The target is a DUF1830 domain-containing protein from Cyanophyceae, possibly just one domain of it.

Target sequence: MLKITYLEDGIYVEYLSKTVETWKAARTIFSLRAAVSIYLESSTACLILQIDLPHLTSLTKLAEEELIDIILCDEEYVELSLLGTWVSQSKDSEEGTFVCDLGHENENLLYKLWQESQIGTSVVSE

Starting nanobody, numbered sequentially along the chain: QVQLQESGGGLVQAGGSLRLSCAASGSSESIAYMGWYRQAPGKQREFVAISIGPNTDYAGSVKGRFTISRDNAKNTVYLQMNSLEPEDTAVYYCNVKAGRRRYWGQGTQVTVSA

This is the structural model for those sequences.
Amino acid sequence: MLKITYLEDGIYVEYLSKTVETWKAARTIFSLRAAVSIYLESSTACLILQIDLPHLTSLTKLAEEELIDIILCDEEYVELSLLGTWVSQSKDSEEGTFVCDLGHENENLLYKLWQESQIGTSVVSE
Amino acid sequence: QVQLQESGGGLVQAGGSLRLSCAASGSSESIAYMGWYRQAPGKQREFVAISIGPNTDYAGSVKGRFTISRDNAKNTVYLQMNSLEPEDTAVYYCNVKAGRRRYWGQGTQVTVSA
Repeated sequence: MLKITYLEDGIYVEYLSKTVETWKAARTIFSLRAAVSIYLESSTACLILQIDLPHLTSLTKLAEEELIDIILCDEEYVELSLLGTWVSQSKDSEEGTFVCDLGHENENLLYKLWQESQIGTSVVSE
Repeated sequence: QVQLQESGGGLVQAGGSLRLSCAASGSSESIAYMGWYRQAPGKQREFVAISIGPNTDYAGSVKGRFTISRDNAKNTVYLQMNSLEPEDTAVYYCNVKAGRRRYWGQGTQVTVSA
């Protein structure tokens, strides 16, 4: 699965070997035992990628399969929309965790593309 | 609403060349990518080529023989098909992603005779 954490200081993407189902079950059990509130909802999340990333062409196959949506933001960036589960401690929180299953190959591709985009962003922001 | 106008199909002998064109019109939304797919009789539609930003990619069966290009000023995508083989016989479809929607052309027949 992909796990995308949205925090005030940034967006963090993890590629994990477990499924969303397994992760949600464990997270729910932990929250009940710890008496911590948990909110889960079907939602979309977005990632912004540079349009010039070499392997971006591989994402168009995922878009054809309706697993993701690809939208041009401007001449330099695309928005990827992902469908999955939003997990937060409070309703309407802007901070939280988004999880989705896309299959191992697709998740690895997105994880690598995100890492490449972050390296390019760091260099540009000097 | 996007309208797609495809042209350039026809009958050609094996080893010949054709150039397909697809012009997109009527969209106020930016085009994320443009590409080509094909469908032979009794088969599923298959990927041929894609153009997104500066990047292009091809199906393995056409790589080195086909070239995709774009004219962004005209919102037009081209497919230059060289060294055509009878196995390339299919209806070729233009595909355009504009805004949140994907648009398909009506298709153009390409027939390659032995």

Every structure and outcome here comes from computational prediction, and none has been tested experimentally.

The first variant is G99L/R100A, in the binder's CDR3. G99 grazes the target's I70 and I71, and R100 rests on I71. What happens when one side chain grows and its neighbour shrinks?

Prediction: The variant scores far below the starting design, which remains the current lead. No reliable binding pose emerges. Alanine has neither arginine's reach nor its charge, which may matter near the target's acidic D69, but either swap could be responsible.

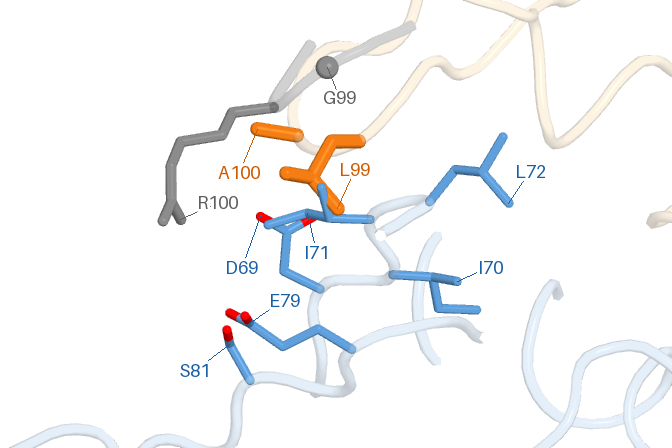
G99L/R100A overlaid on the earlier pose near the target's D69 to L72, with old side chains gray, new ones orange and target residues blue. Each close-up shows one of several predicted models, with close polar atoms joined by dashes; the text goes by what most predictions agree on, which may be fewer bonds.

Binder A32, in CDR1, touches the target's L72, while binder K97, in CDR3, forms a salt bridge with the target's D69. How does A32W/K97N fare?

Prediction: Predicted binding is greatly reduced, and the nanobody cannot be placed with confidence. Neutral asparagine cannot form a salt bridge, and tryptophan may be too bulky beside the target's strand.

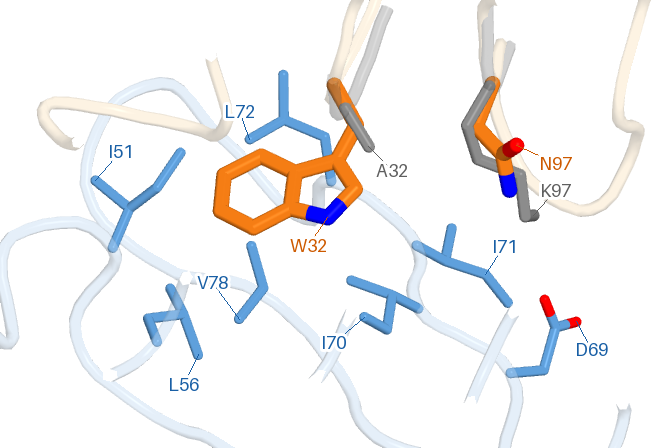
A32W/K97N superposed on the earlier pose, with the target's D69 to L72 and V78.

Binder S30, in CDR1, also lies against the target's L72, and binder G53, in CDR2, brushes the target's I51. What does S30G/G53Y do?

Prediction: It comes out far behind, with an uncertain pose. Glycine allows backbone turns that other residues resist, so tyrosine could distort CDR2, though a loosened CDR1 could also contribute.

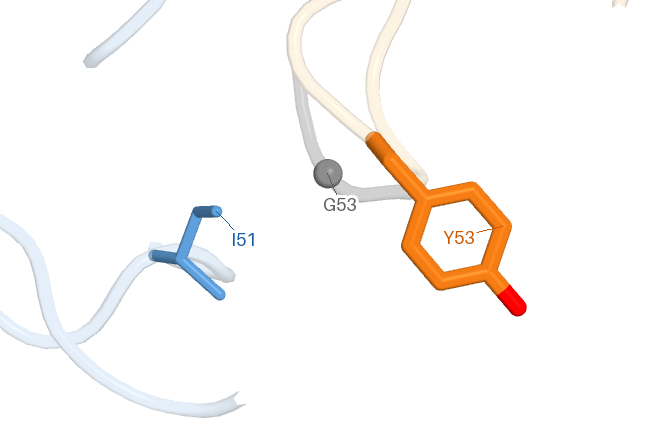
G53Y overlaid on the earlier pose beside the target's I51.

Next is Y33F/P54S. Binder Y33, in CDR1, sits on the target's helical T60 and strand residue I70, and binder P54, in CDR2, meets the target's D52. What follows from removing a hydroxyl and a rigid proline?

Prediction: The variant is far inferior by the score, and its position on the target is unresolved. Either the lost hydroxyl or a more flexible CDR2 might account for this.

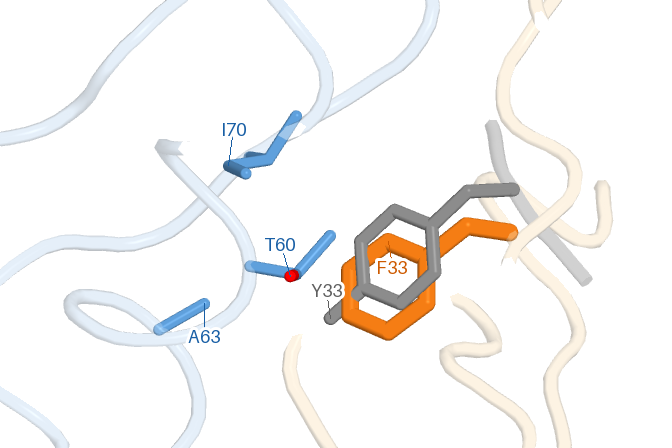
Y33F with the target's T60, A63 and I70.

Binder R102, in CDR3, lies against the target's E64 and hydrogen bonds to its backbone, while binder S30 touches the target's L72. Where does S30P/R102E land?

Prediction: Far below the current lead, with no dependable pose. Charge repulsion is a plausible cause, since the new glutamate would face the target's E64 and E66, but the proline's part cannot be separated here.

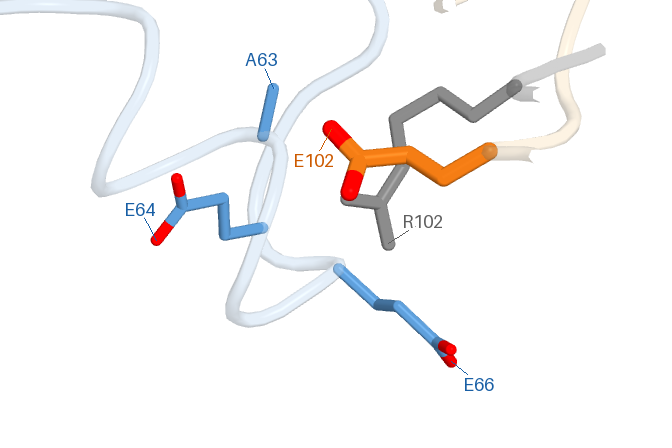
R102E near the target's A63, E64 and E66.

In CDR2, binder G53 skims the target's I51, and binder N55 hydrogen bonds to the backbone of the target's L53 and touches the target's P54. What is the effect of G53D/N55S?

Prediction: Modelled binding drops sharply, and no clear pose is found. Serine may be too short for the hydrogen bond, while aspartate replaces a flexible glycine and brings negative charge near the target's D52.

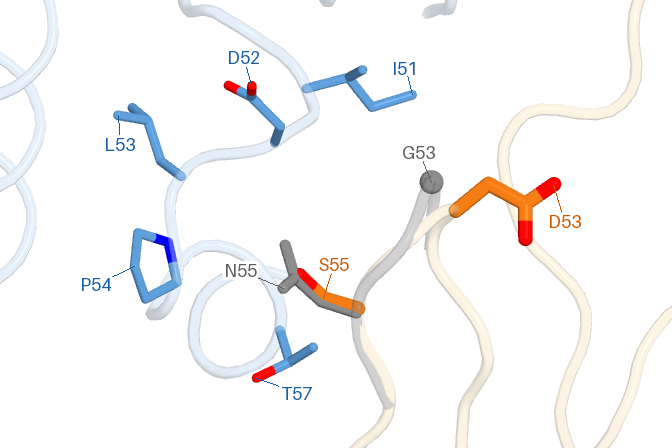
G53D/N55S laid onto the earlier pose beside the target's I51 to P54 and T57.

A32I/I50L changes two hydrophobic residues. Binder A32 contacts the target's L72, and binder I50, in CDR2, lies across the helical T57 and T60 of the target. How do these swaps compare with the current lead?

Prediction: They come out far behind, without a trustworthy pose. Isoleucine may crowd position 32, and leucine, which branches at a different carbon from isoleucine, may fit the helix less well.

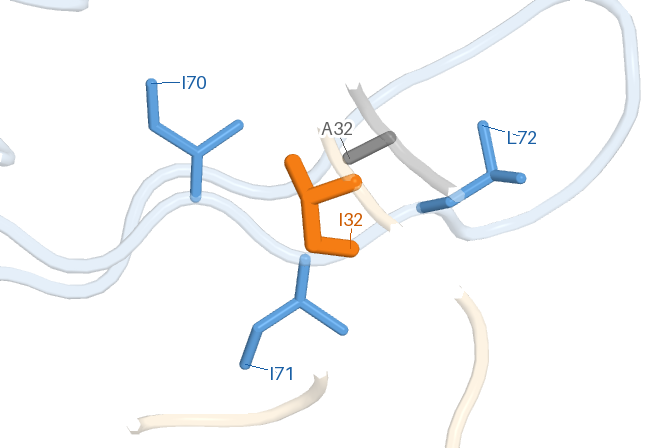
A32I next to the target's I70, I71 and L72.

Now take Y33F alone, keeping the ring that contacts the target's T60 and I70 but removing its hydroxyl. What does that one group contribute?

Prediction: The variant scores far below the current lead and has no convincing pose. This swap is therefore enough to explain the result for Y33F/P54S. The hydroxyl appears important, although the starting contacts show no hydrogen bond that would explain why.

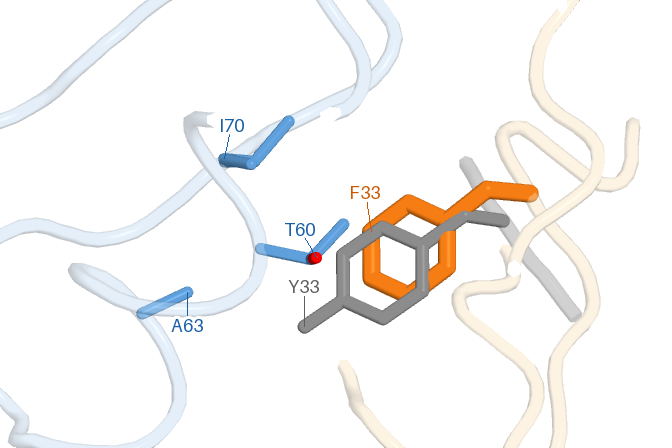
Y33F among the target's T60, A63 and I70.

Binder A32 touches the target's L72, and binder I52, in CDR2, rests on L56 and T57 in the target's helix. What comes of A32T/I52L?

Prediction: Predicted binding is improved, and this variant becomes the current lead. Binder T32 contacts the target's I70, I71 and L72 and hydrogen bonds to the L72 backbone. Binder L52 keeps the helix contacts and reaches the target's I51, as binder P54 now does too. Threonine probably suits a strand edge because it offers both a methyl and a hydroxyl in little space. The two swaps share the credit.

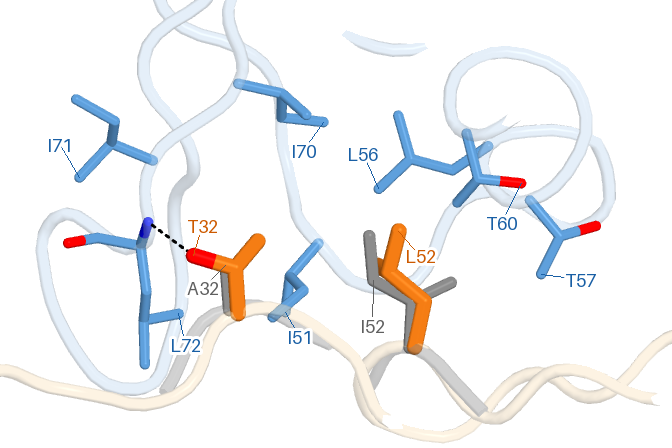
A32T/I52L with the target's I51, L56, T57 and I70 to L72.

With T32 and L52 in place, binder I50 lies on the target's T57 and T60, and binder P54 on the target's I51 and D52. How does I50Y/P54G perform?

Prediction: It is much inferior by the score, and the pose becomes uncertain. Tyrosine may not fit against the helix, and glycine gives up both proline's contact surface and its rigidity.

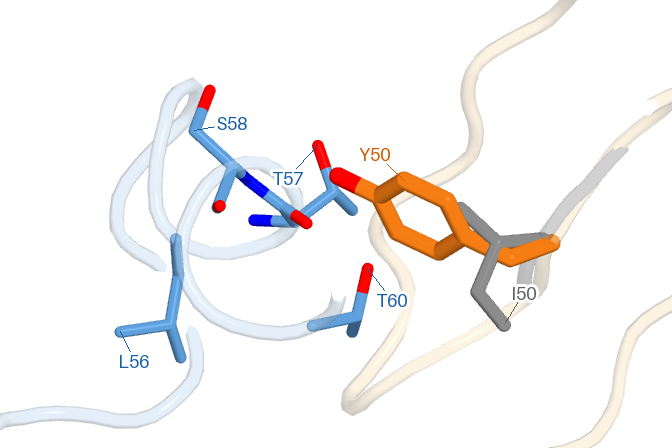
I50Y overlaid on the earlier pose by the target's L56, T57, S58 and T60.

In the current lead, binder R102 forms salt bridges with the target's E64 and E66 and hydrogen bonds to the backbone of A63 and E64. Binder G99 only grazes the target's I70 and I71. What does G99Y/R102T do?

Prediction: Predicted binding is essentially unchanged, so the current lead stays. Binder Y99 settles against the target's I71, while T102 scarcely reaches the target's E64. The new packing may offset the lost polar contacts, or those contacts may be dispensable. Position 99 can evidently hold a large residue, which tentatively points to R100A as the trouble in G99L/R100A.

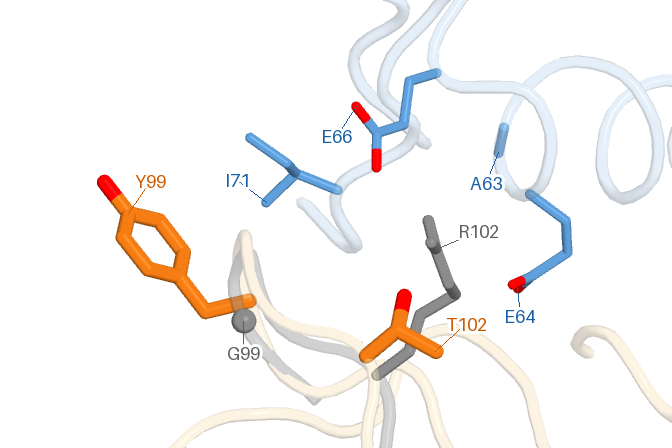
G99Y/R102T with the target's A63, E64, E66 and I71.

Binder K97 pairs with the target's D69 and hydrogen bonds to the I70 backbone, and binder R102 engages the target's A63, E64 and E66. What happens when K97M/R102Y neutralizes both?

Prediction: The variant comes out far behind, with no settled pose. Since position 102 has already tolerated an uncharged residue, suspicion falls more on methionine, which has roughly lysine's length but lacks its charged amine.

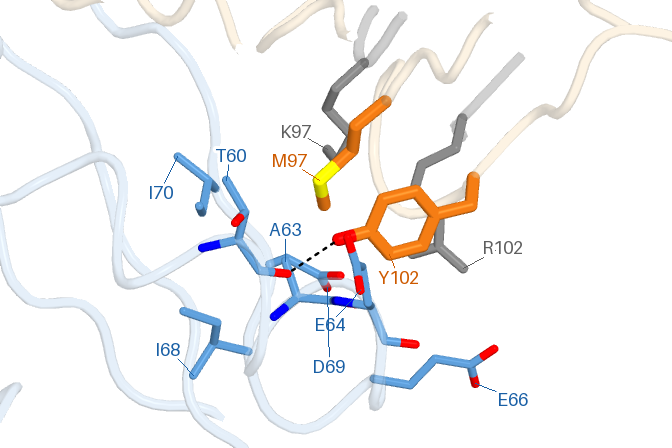
K97M/R102Y near the target's A63, E64, E66, D69 and I70.

Binder I31, in CDR1, has only a glancing contact with the target's L72, as does binder D57, in CDR2, with the target's T57. How does I31W/D57S score?

Prediction: Far below the current lead, and its placement is unreliable. Such faint contacts do not explain the result; one of these residues may help shape its own loop.

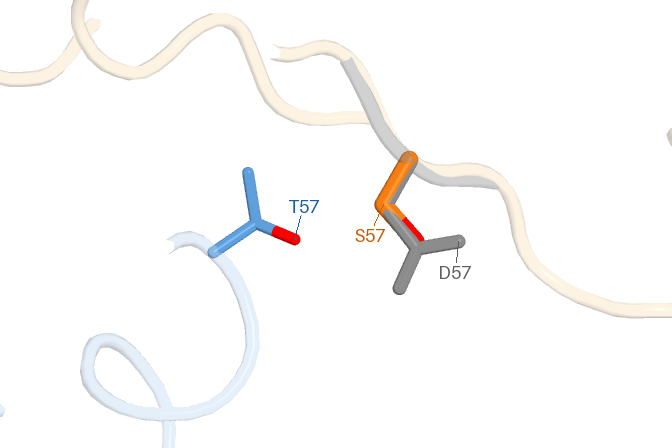
D57S superposed on the earlier pose beside the target's T57.

S30P/R102K replaces the binder serine that touches the target's L72 and the binder arginine that engages the target's A63, E64 and E66. What is the outcome?

Prediction: The variant is superior by the score and becomes the current lead. Binder P30 still touches the target's L72. Binder K102 keeps the A63 backbone hydrogen bond, the E66 salt bridge and some packing on E64, while binder Y33 gains contact with the target's E64 and I70. Proline may steady CDR1, though neither swap is tested alone. Its acceptance here suggests that the glutamate was the problem in S30P/R102E.

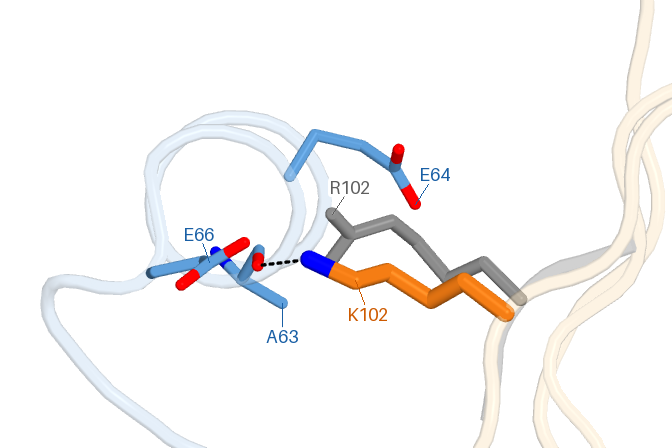
R102K with the target's A63, E64 and E66.

Binder N95, at the base of CDR3, only just reaches the target's E64. What does N95R change?

Prediction: It comes out ahead, and R95 joins the current lead. The arginine lies against the target's E64 and forms a salt bridge with it, while binder K102 stops packing on that residue. Added reach and a complementary charge are the likely reasons for the gain.

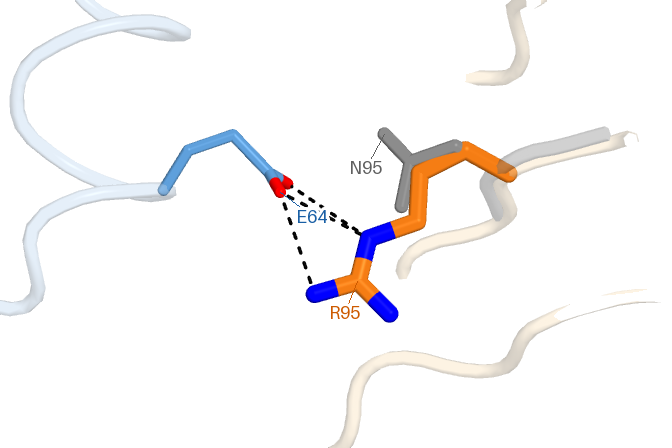
N95R beside the target's E64.

Binder K97 forms a salt bridge with the target's D69, hydrogen bonds to the I70 backbone and leans on I70. How does the aromatic swap K97F compare?

Prediction: Predicted binding is greatly reduced. Binder F97 packs against the target's A63 and E64 instead of the strand. Binder Y37 gains a hydrogen bond to E64, but T32 loses the target's I71, and Y33 loses its packing on E64 and I70. Together with the asparagine and methionine variants, this suggests that the lysine's amine anchors the strand contact.

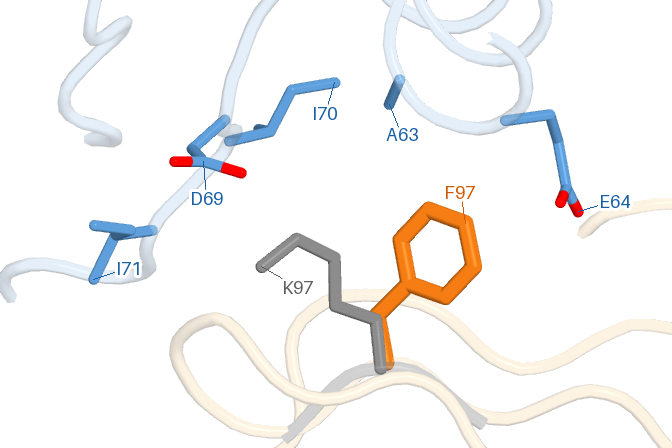
K97F with the target's A63, E64 and D69 to I71.

Binder T32 contacts the target's I70 and I71 and hydrogen bonds to the L72 backbone, while binder I50 covers the target's T57 and T60. Where does T32I/I50N rank?

Prediction: It scores far below the current lead, and no credible pose appears. Isoleucine lacks threonine's hydroxyl and takes more room, and asparagine puts a polar amide where hydrocarbon met the helix. Either could be costly.

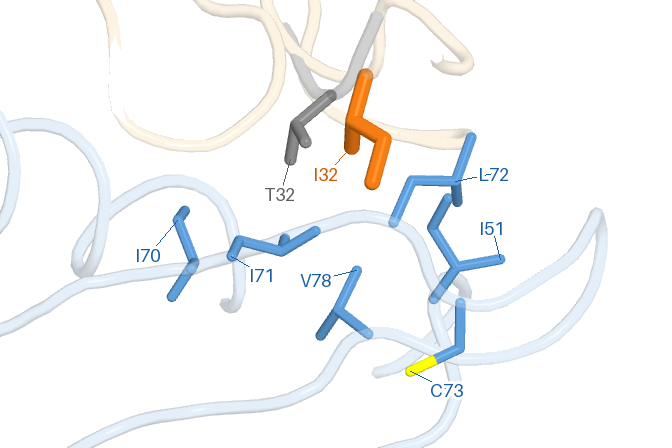
T32I laid onto the earlier pose near the target's I70 to C73 and V78.

Binder R95 rests on the target's E64 and pairs with its charge. What happens when R95G removes that side chain?

Prediction: The variant comes out behind, and the current lead stays. Binder G95 has no lasting contact with the target. Binder Y37 picks up a hydrogen bond and K102 a salt bridge to the target's E64, and T32 gains packing on L72. However, binder Y33 loses its hydrogen bond to E64 and its packing on E64 and I70. Arginine thus seems to help both directly and by supporting that tyrosine's position.

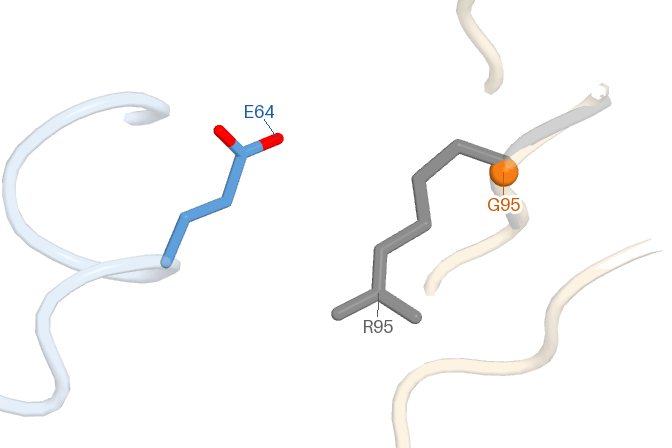
R95G next to the target's E64.

The best design overall carries S30P/A32T/I52L/N95R/R102K. It scores far above the starting nanobody and has a confidently predicted interface.

Final sequence: QVQLQESGGGLVQAGGSLRLSCAASGSSEPITYMGWYRQAPGKQREFVAISLGPNTDYAGSVKGRFTISRDNAKNTVYLQMNSLEPEDTAVYYCRVKAGRRKYWGQGTQVTVSA

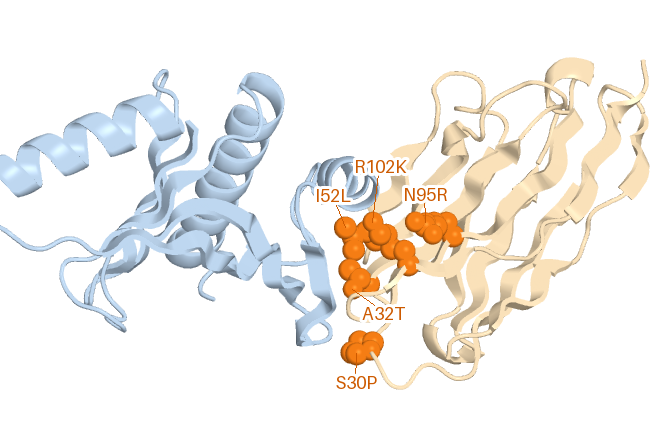
The final complex, with the target pale blue, the binder pale orange and side chains that differ from the start as orange spheres.

Against this target, the predictions favor positive charges facing the acidic E64, E66 and D69. Single swaps support lysine at binder position 97, paired with the target's D69, and arginine at 95, paired with E64. Binder R100 also reaches D69 in the final design, and K102 meets E66, though position 102 appears more forgiving. Binder position 33 calls for tyrosine with its hydroxyl, which in the final model hydrogen bonds to the target's E64 while the ring spans the helix and I70. Framework Y37 also packs on E64.

The remaining preferences are less certain because they rest on paired swaps. Along the target's I70 to L72 strand, the predictions favor a small hydrogen-bonding threonine at binder position 32, with proline at 30. Against the target's L56, T57 and T60, they favor aliphatic residues at binder positions 50 and 52, namely isoleucine and leucine. The binder's G53, P54 and N55 are best kept facing the target's I51 to L53 loop.

The predictions most clearly disfavor losing the binder's Y33 hydroxyl or the charged side chains at 95 and 97. They also caution against acidic residues near the target's glutamates, larger hydrophobic residues at binder position 32, and assuming that a residue with little target contact is free to change.